# Fitting an antibody to ribosomal protein L40E

The antibody Fv in this study covered a largely helical surface of ribosomal protein L40E from Bacteroidota. That surface mixed aromatic and aliphatic side chains with lysines and arginines, and adjoined an acidic loop.

Target sequence: MDIETARYITTYYYHLFSDEEKLALRHQHSTIKLSDREEDNHIKVTELYKEKGWLSDWQPALDLLKDGEDVFYINVAKRIMAESPHKVFLNYCSKCNGLARTPQAKQCRFCGYDWH

Starting design: VH: EVQLQESGPSLVKPSQTLSLTCSVTGDSITRSENSWIRKFPGNKLEYMGYISSSGKRGYHPSLKSRISITRDTSKNQYYLQLNSVTTEDTATYYCARGDLQYWGQGTSVTVSS VL: DIVLTQSPATLSVTPGDSVSLSCRASQSIYMFLHWYQQKSHESPRLLIKYGETLESGIPSRFSGSGSGTDFTLSINSVETEDFGMYFCQQIKTNIYTFGGGTKLEIK

Residues are numbered sequentially along each chain, not by an antibody numbering scheme. All structures and binding outcomes here were computed, and none was measured. Each variant was built from, and compared with, the working design, meaning the best one so far.

## Heavy-chain E33Q + light-chain Y96K

Heavy-chain E33 formed a salt bridge with target R37, while light-chain Y96 hydrogen-bonded to target K33 and R37. Predicted affinity decreased sharply, and no reliable complex emerged. Removing a negative charge and adding a positive one probably suited this basic patch poorly.

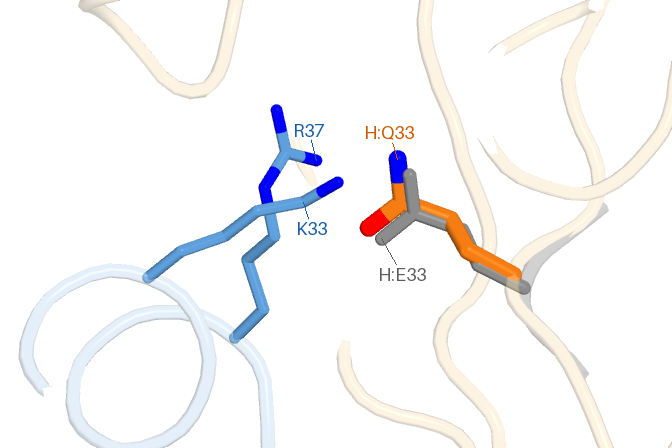
Heavy-chain E33Q beside target K33 and R37, with the old side chain gray, the new one orange and target residues blue. Dashes in these pictures mark polar contacts in a single prediction; the discussion ignores those that don't recur across predictions.

## Light-chain S28K + I91L

Light-chain S28 grazed target T11, and I91 rested against target H29, also making a backbone hydrogen bond to it. The pair was predicted to impair binding severely. With no dependable binding geometry, the added charge and altered branching could not be assessed separately.

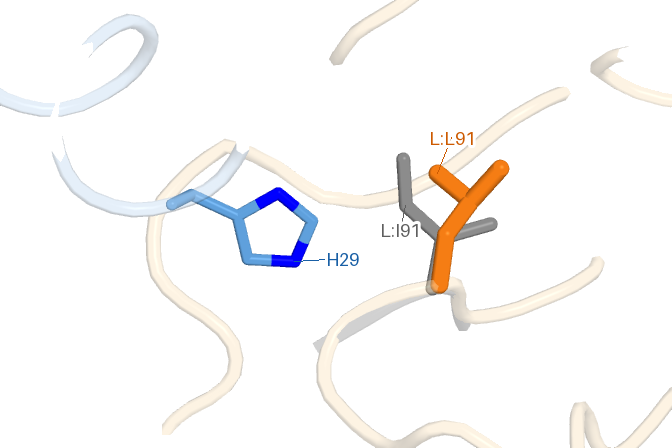
Light-chain I91L beside target H29.

## Light-chain Y30E + K92Y

Light-chain Y30 touched target T11 and L25 and hydrogen-bonded to T11, whereas K92 only brushed target H29. This variant was expected to be a much weaker binder. Its placement was uncertain, but a carboxylate may have been a poor replacement for the ring's nonpolar surface.

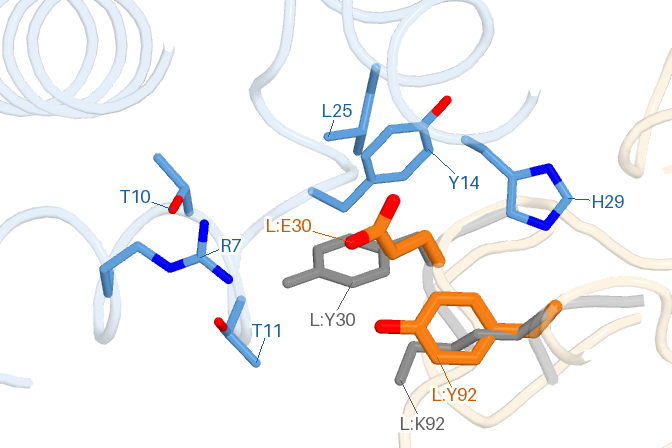
Light-chain Y30E + K92Y near target T11, L25 and H29.

## Light-chain I91D

Here the isoleucine against target H29 was changed alone. Predicted affinity increased, and I91D entered the working design. The aspartate formed a salt bridge with target K33, which heavy-chain D99 already engaged. Better compensation of that lysine's charge likely outweighed the lost hydrophobic contact.

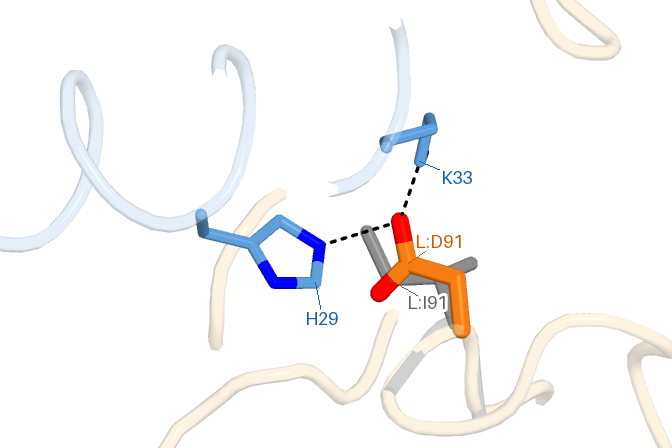
Light-chain I91D with target H29 and K33.

## Heavy-chain S52A + light-chain S28Y

Heavy-chain S52 hydrogen-bonded to target E38 and the R37 backbone; light-chain S28 skimmed target T11 and Y12. Together the substitutions were predicted to diminish binding. The tyrosine contacted both its neighbors and bonded to the T11 backbone, but alanine, lacking a hydroxyl, lost both of serine's hydrogen bonds. That loss may have dominated.

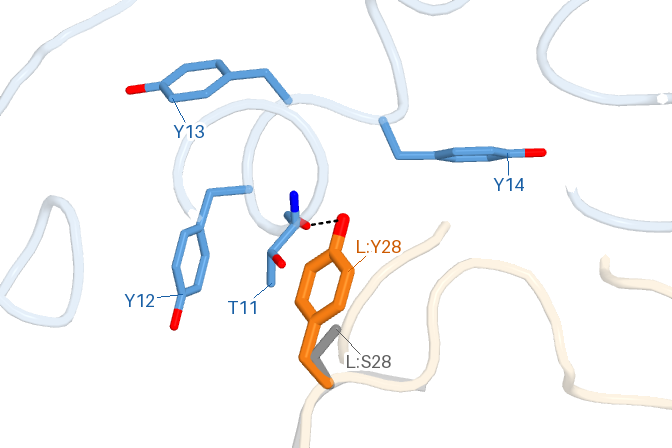
Light-chain S28Y near target T11 and Y12.

## Light-chain Y30I + M31G

Light-chain Y30 now lay against target T11 and Y73, and M31 against target Y14 and L25. The combination was predicted to be harmless, without improving on the working design, which was retained. Isoleucine reached T11 and Y14, perhaps making up for glycine's minimal contact.

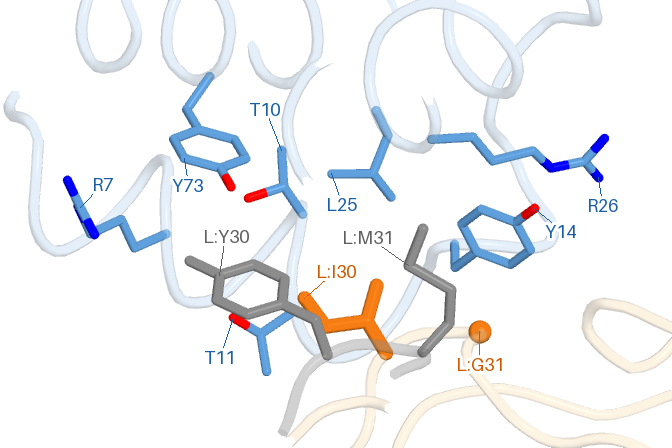
Light-chain Y30I + M31G near target T11, Y14, L25 and Y73.

## Heavy-chain T30S + E33D

Heavy-chain T30 made marginal contact with target K44, and E33 paired with target R37 while lying near acidic E38. This variant was expected to be a weaker binder. Serine found no lasting partner, and aspartate kept both the salt bridge and the unfavorable neighbor. These contacts offered no clear explanation.

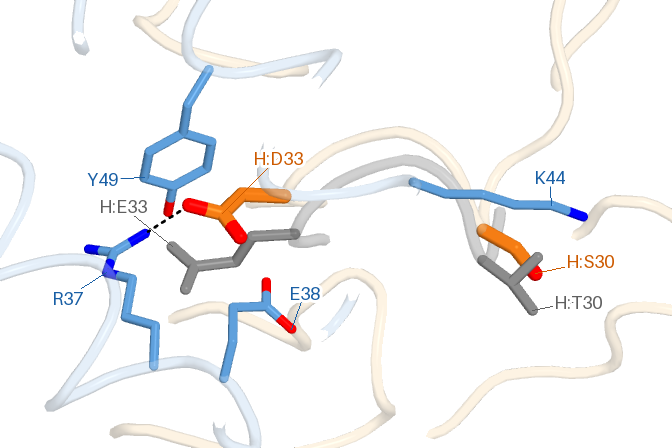
Heavy-chain T30S + E33D near target R37, E38 and K44.

## Heavy-chain D99L + light-chain F32N

Heavy-chain D99 formed a salt bridge with target K33 and touched W54; light-chain F32 lay against target L25 and H29. Predicted affinity fell steeply, with no credible docking arrangement. Either losing a charge partner or stripping an aromatic ring from a nonpolar contact could have been responsible.

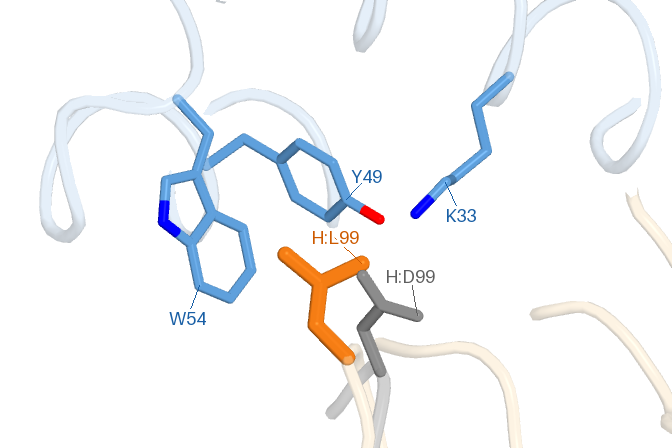
Heavy-chain D99L near target K33, Y49 and W54.

## Heavy-chain S32Y + light-chain Y30L

Heavy-chain S32 scarcely reached target V45 and L48, while light-chain Y30 contacted target T11 and Y73. The pair was predicted to boost binding, and both substitutions were carried forward. The new tyrosine settled against L48, and leucine preserved contact with T11. Covering more hydrophobic surface plausibly helped, although neither substitution was tested alone.

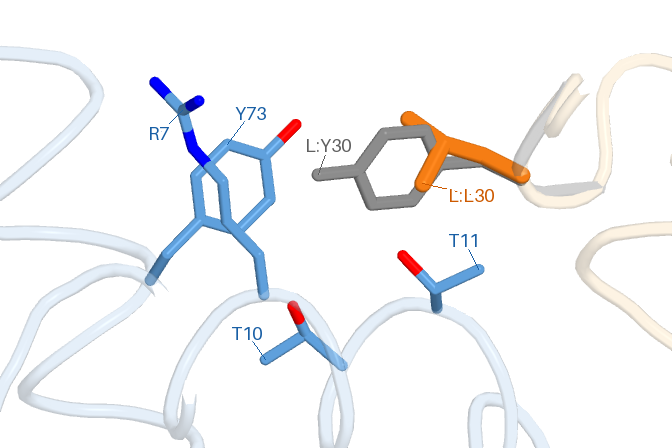
Light-chain Y30L near target T11 and Y73.

## Heavy-chain K56R + light-chain D91Y

Heavy-chain K56 touched target R37 and hydrogen-bonded to the D36 backbone. Light-chain D91 paired with target K33 and made a backbone hydrogen bond to H29. The changes were predicted to be very harmful, and no trustworthy complex resulted. Tyrosine could not supply the K33 salt bridge, a likely cost, though arginine may also have contributed.

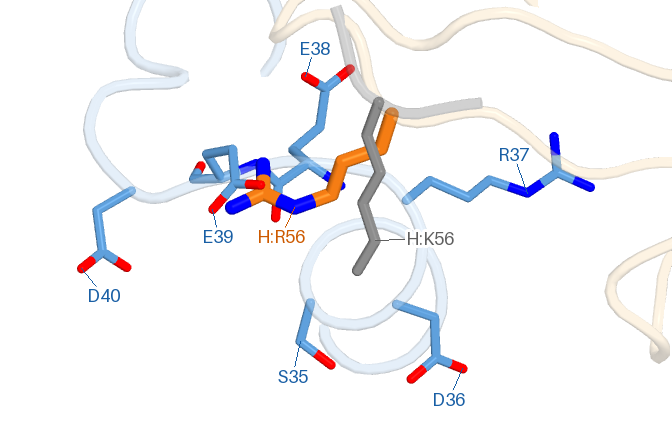
Heavy-chain K56R near target D36, R37 and E38.

## Heavy-chain Y50T + light-chain S28N

Heavy-chain Y50 flanked target R37, and light-chain S28 lightly touched target T11. Predicted affinity decreased greatly. Asparagine gained a hydrogen bond to T11 and threonine still reached R37, but heavy-chain S52 and S54 lost bonds to the target backbone. The larger ring may have supported that network.

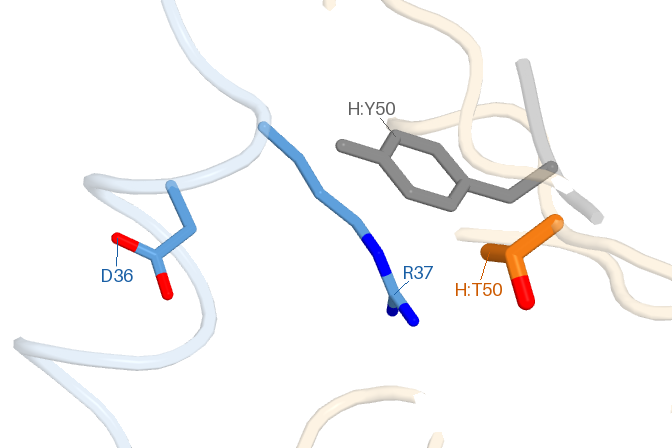
Heavy-chain Y50T near target D36 and R37.

## Light-chain L30A + T53Y

Light-chain L30 rested on target T11, and T53 hydrogen-bonded to target R26. A far weaker binder was expected from this pair. Tyrosine bonded to both R26 and Y14, yet alanine hardly reached T11. Lost packing at position 30 was a plausible cause, though a cost from the bulky tyrosine could not be excluded.

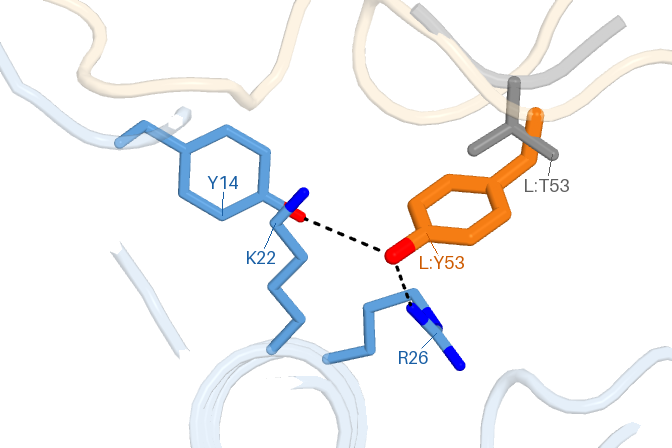
Light-chain T53Y near target Y14, K22 and R26.

## Heavy-chain Q101D

Heavy-chain Q101 hydrogen-bonded to target K52 and lay against both K52 and W54. The substitution was predicted to impair binding. Aspartate formed a salt bridge with K52 but gave up the packing, and heavy-chain hydrogen bonds to target R37 and E38 also disappeared. An ion pair apparently could not replace contact with the tryptophan and the lysine's aliphatic stem.

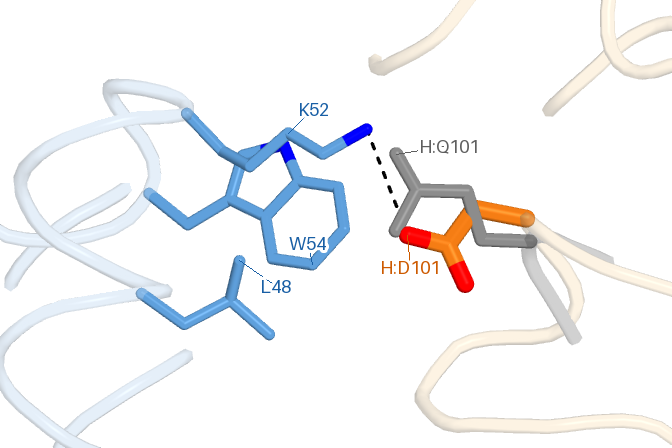
Heavy-chain Q101D near target L48, K52 and W54.

## Light-chain F32Y + Y96S

Light-chain F32 contacted target L25 and H29, while Y96 touched target K33 and R37 and hydrogen-bonded to K33. These substitutions were predicted to diminish binding greatly. The new tyrosine kept only H29, and serine made no persistent target contact. Removing the ring beside the two basic residues probably mattered, as may the loss of L25.

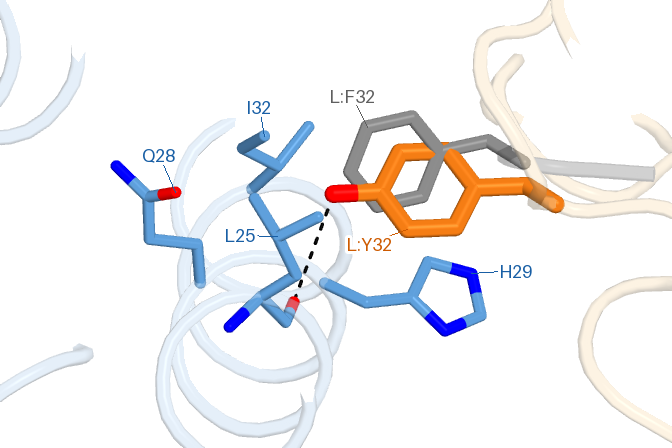
Light-chain F32Y near target L25 and H29.

## Heavy-chain Q101L + light-chain L30I

Heavy-chain Q101 again supplied the contacts with target K52 and W54, and light-chain L30 the one with target T11. The pair was predicted to improve binding, and both joined the working design. Leucine kept the packing against K52 and W54 without the hydrogen bond, while isoleucine kept T11. A nonpolar side chain likely suited the tryptophan, although isoleucine may have shared the credit.

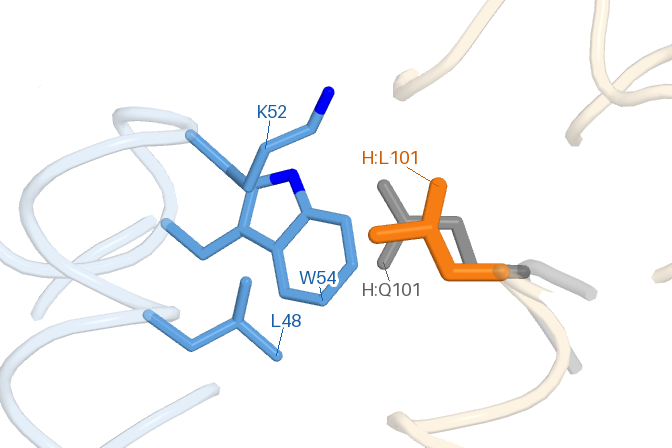
Heavy-chain Q101L near target L48, K52 and W54.

## Heavy-chain E33Y + Y50R

Heavy-chain E33 and Y50 both touched target R37, the glutamate through a salt bridge. Predicted affinity dropped sharply. The new tyrosine hydrogen-bonded to target R37 and Y49, but the salt bridge was gone and the new arginine put positive charge beside R37. Attraction had probably given way to repulsion.

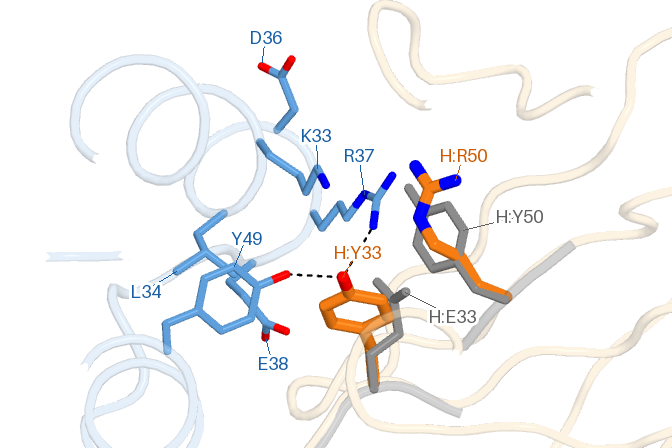
Heavy-chain E33Y + Y50R around target R37 and Y49.

## Light-chain M31D

Light-chain M31 lay against target Y14 and L25. Its replacement was predicted to be very harmful. Aspartate gained a salt bridge with target R26 and a hydrogen bond to Y14, but lost L25, and light-chain S67 and G68 lost bonds to the target backbone. Since glycine had been tolerated here alongside Y30I, the likely problem was introducing a carboxylate near nonpolar surface, more than removing methionine.

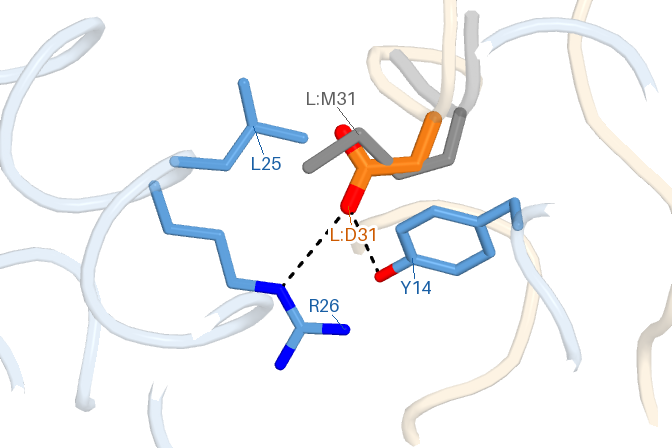
Light-chain M31D near target Y14, L25 and R26.

## The final design and the target's preferences

The best design carried heavy-chain S32Y + Q101L and light-chain Y30I + I91D. It was expected to be a much stronger binder than the starting antibody, and its interface was modelled with confidence.

Final design: VH: EVQLQESGPSLVKPSQTLSLTCSVTGDSITRYENSWIRKFPGNKLEYMGYISSSGKRGYHPSLKSRISITRDTSKNQYYLQLNSVTTEDTATYYCARGDLLYWGQGTSVTVSS VL: DIVLTQSPATLSVTPGDSVSLSCRASQSIIMFLHWYQQKSHESPRLLIKYGETLESGIPSRFSGSGSGTDFTLSINSVETEDFGMYFCQQDKTNIYTFGGGTKLEIK

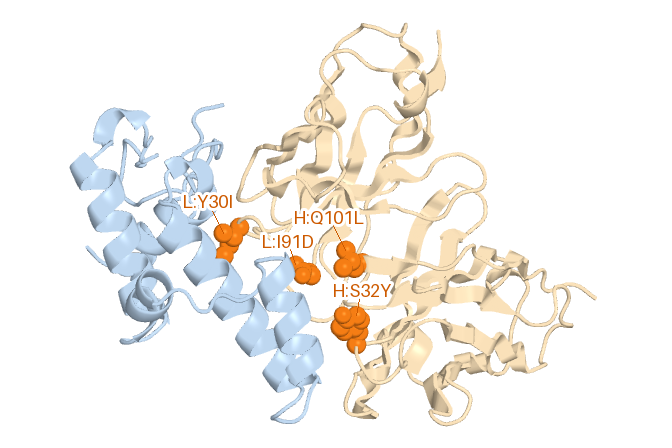
The final complex, with the target pale blue, the binder pale orange and side chains differing from the start as orange spheres.

The predictions favored acidic partners for the central basic residues: light-chain D91 and heavy-chain D99 for target K33, and heavy-chain E33 for target R37. Tyrosines at heavy-chain 50 and light-chain 96 flanked this patch, and heavy-chain serines 52 to 54 hydrogen-bonded to the adjoining loop around target E38.

Farther out, they favored nonpolar contact: heavy-chain Y32 on target V45 and L48, heavy-chain L101 on K52 and W54, light-chain leucine or isoleucine at 30 on T11, and light-chain F32 on L25 and H29. Most of these preferences came from paired substitutions and so remained inferences.

The predictions argued against adding positive charge near target K33 and R37, shrinking the flanking aromatics, and trading packing for salt bridges at heavy-chain 101 or light-chain 31.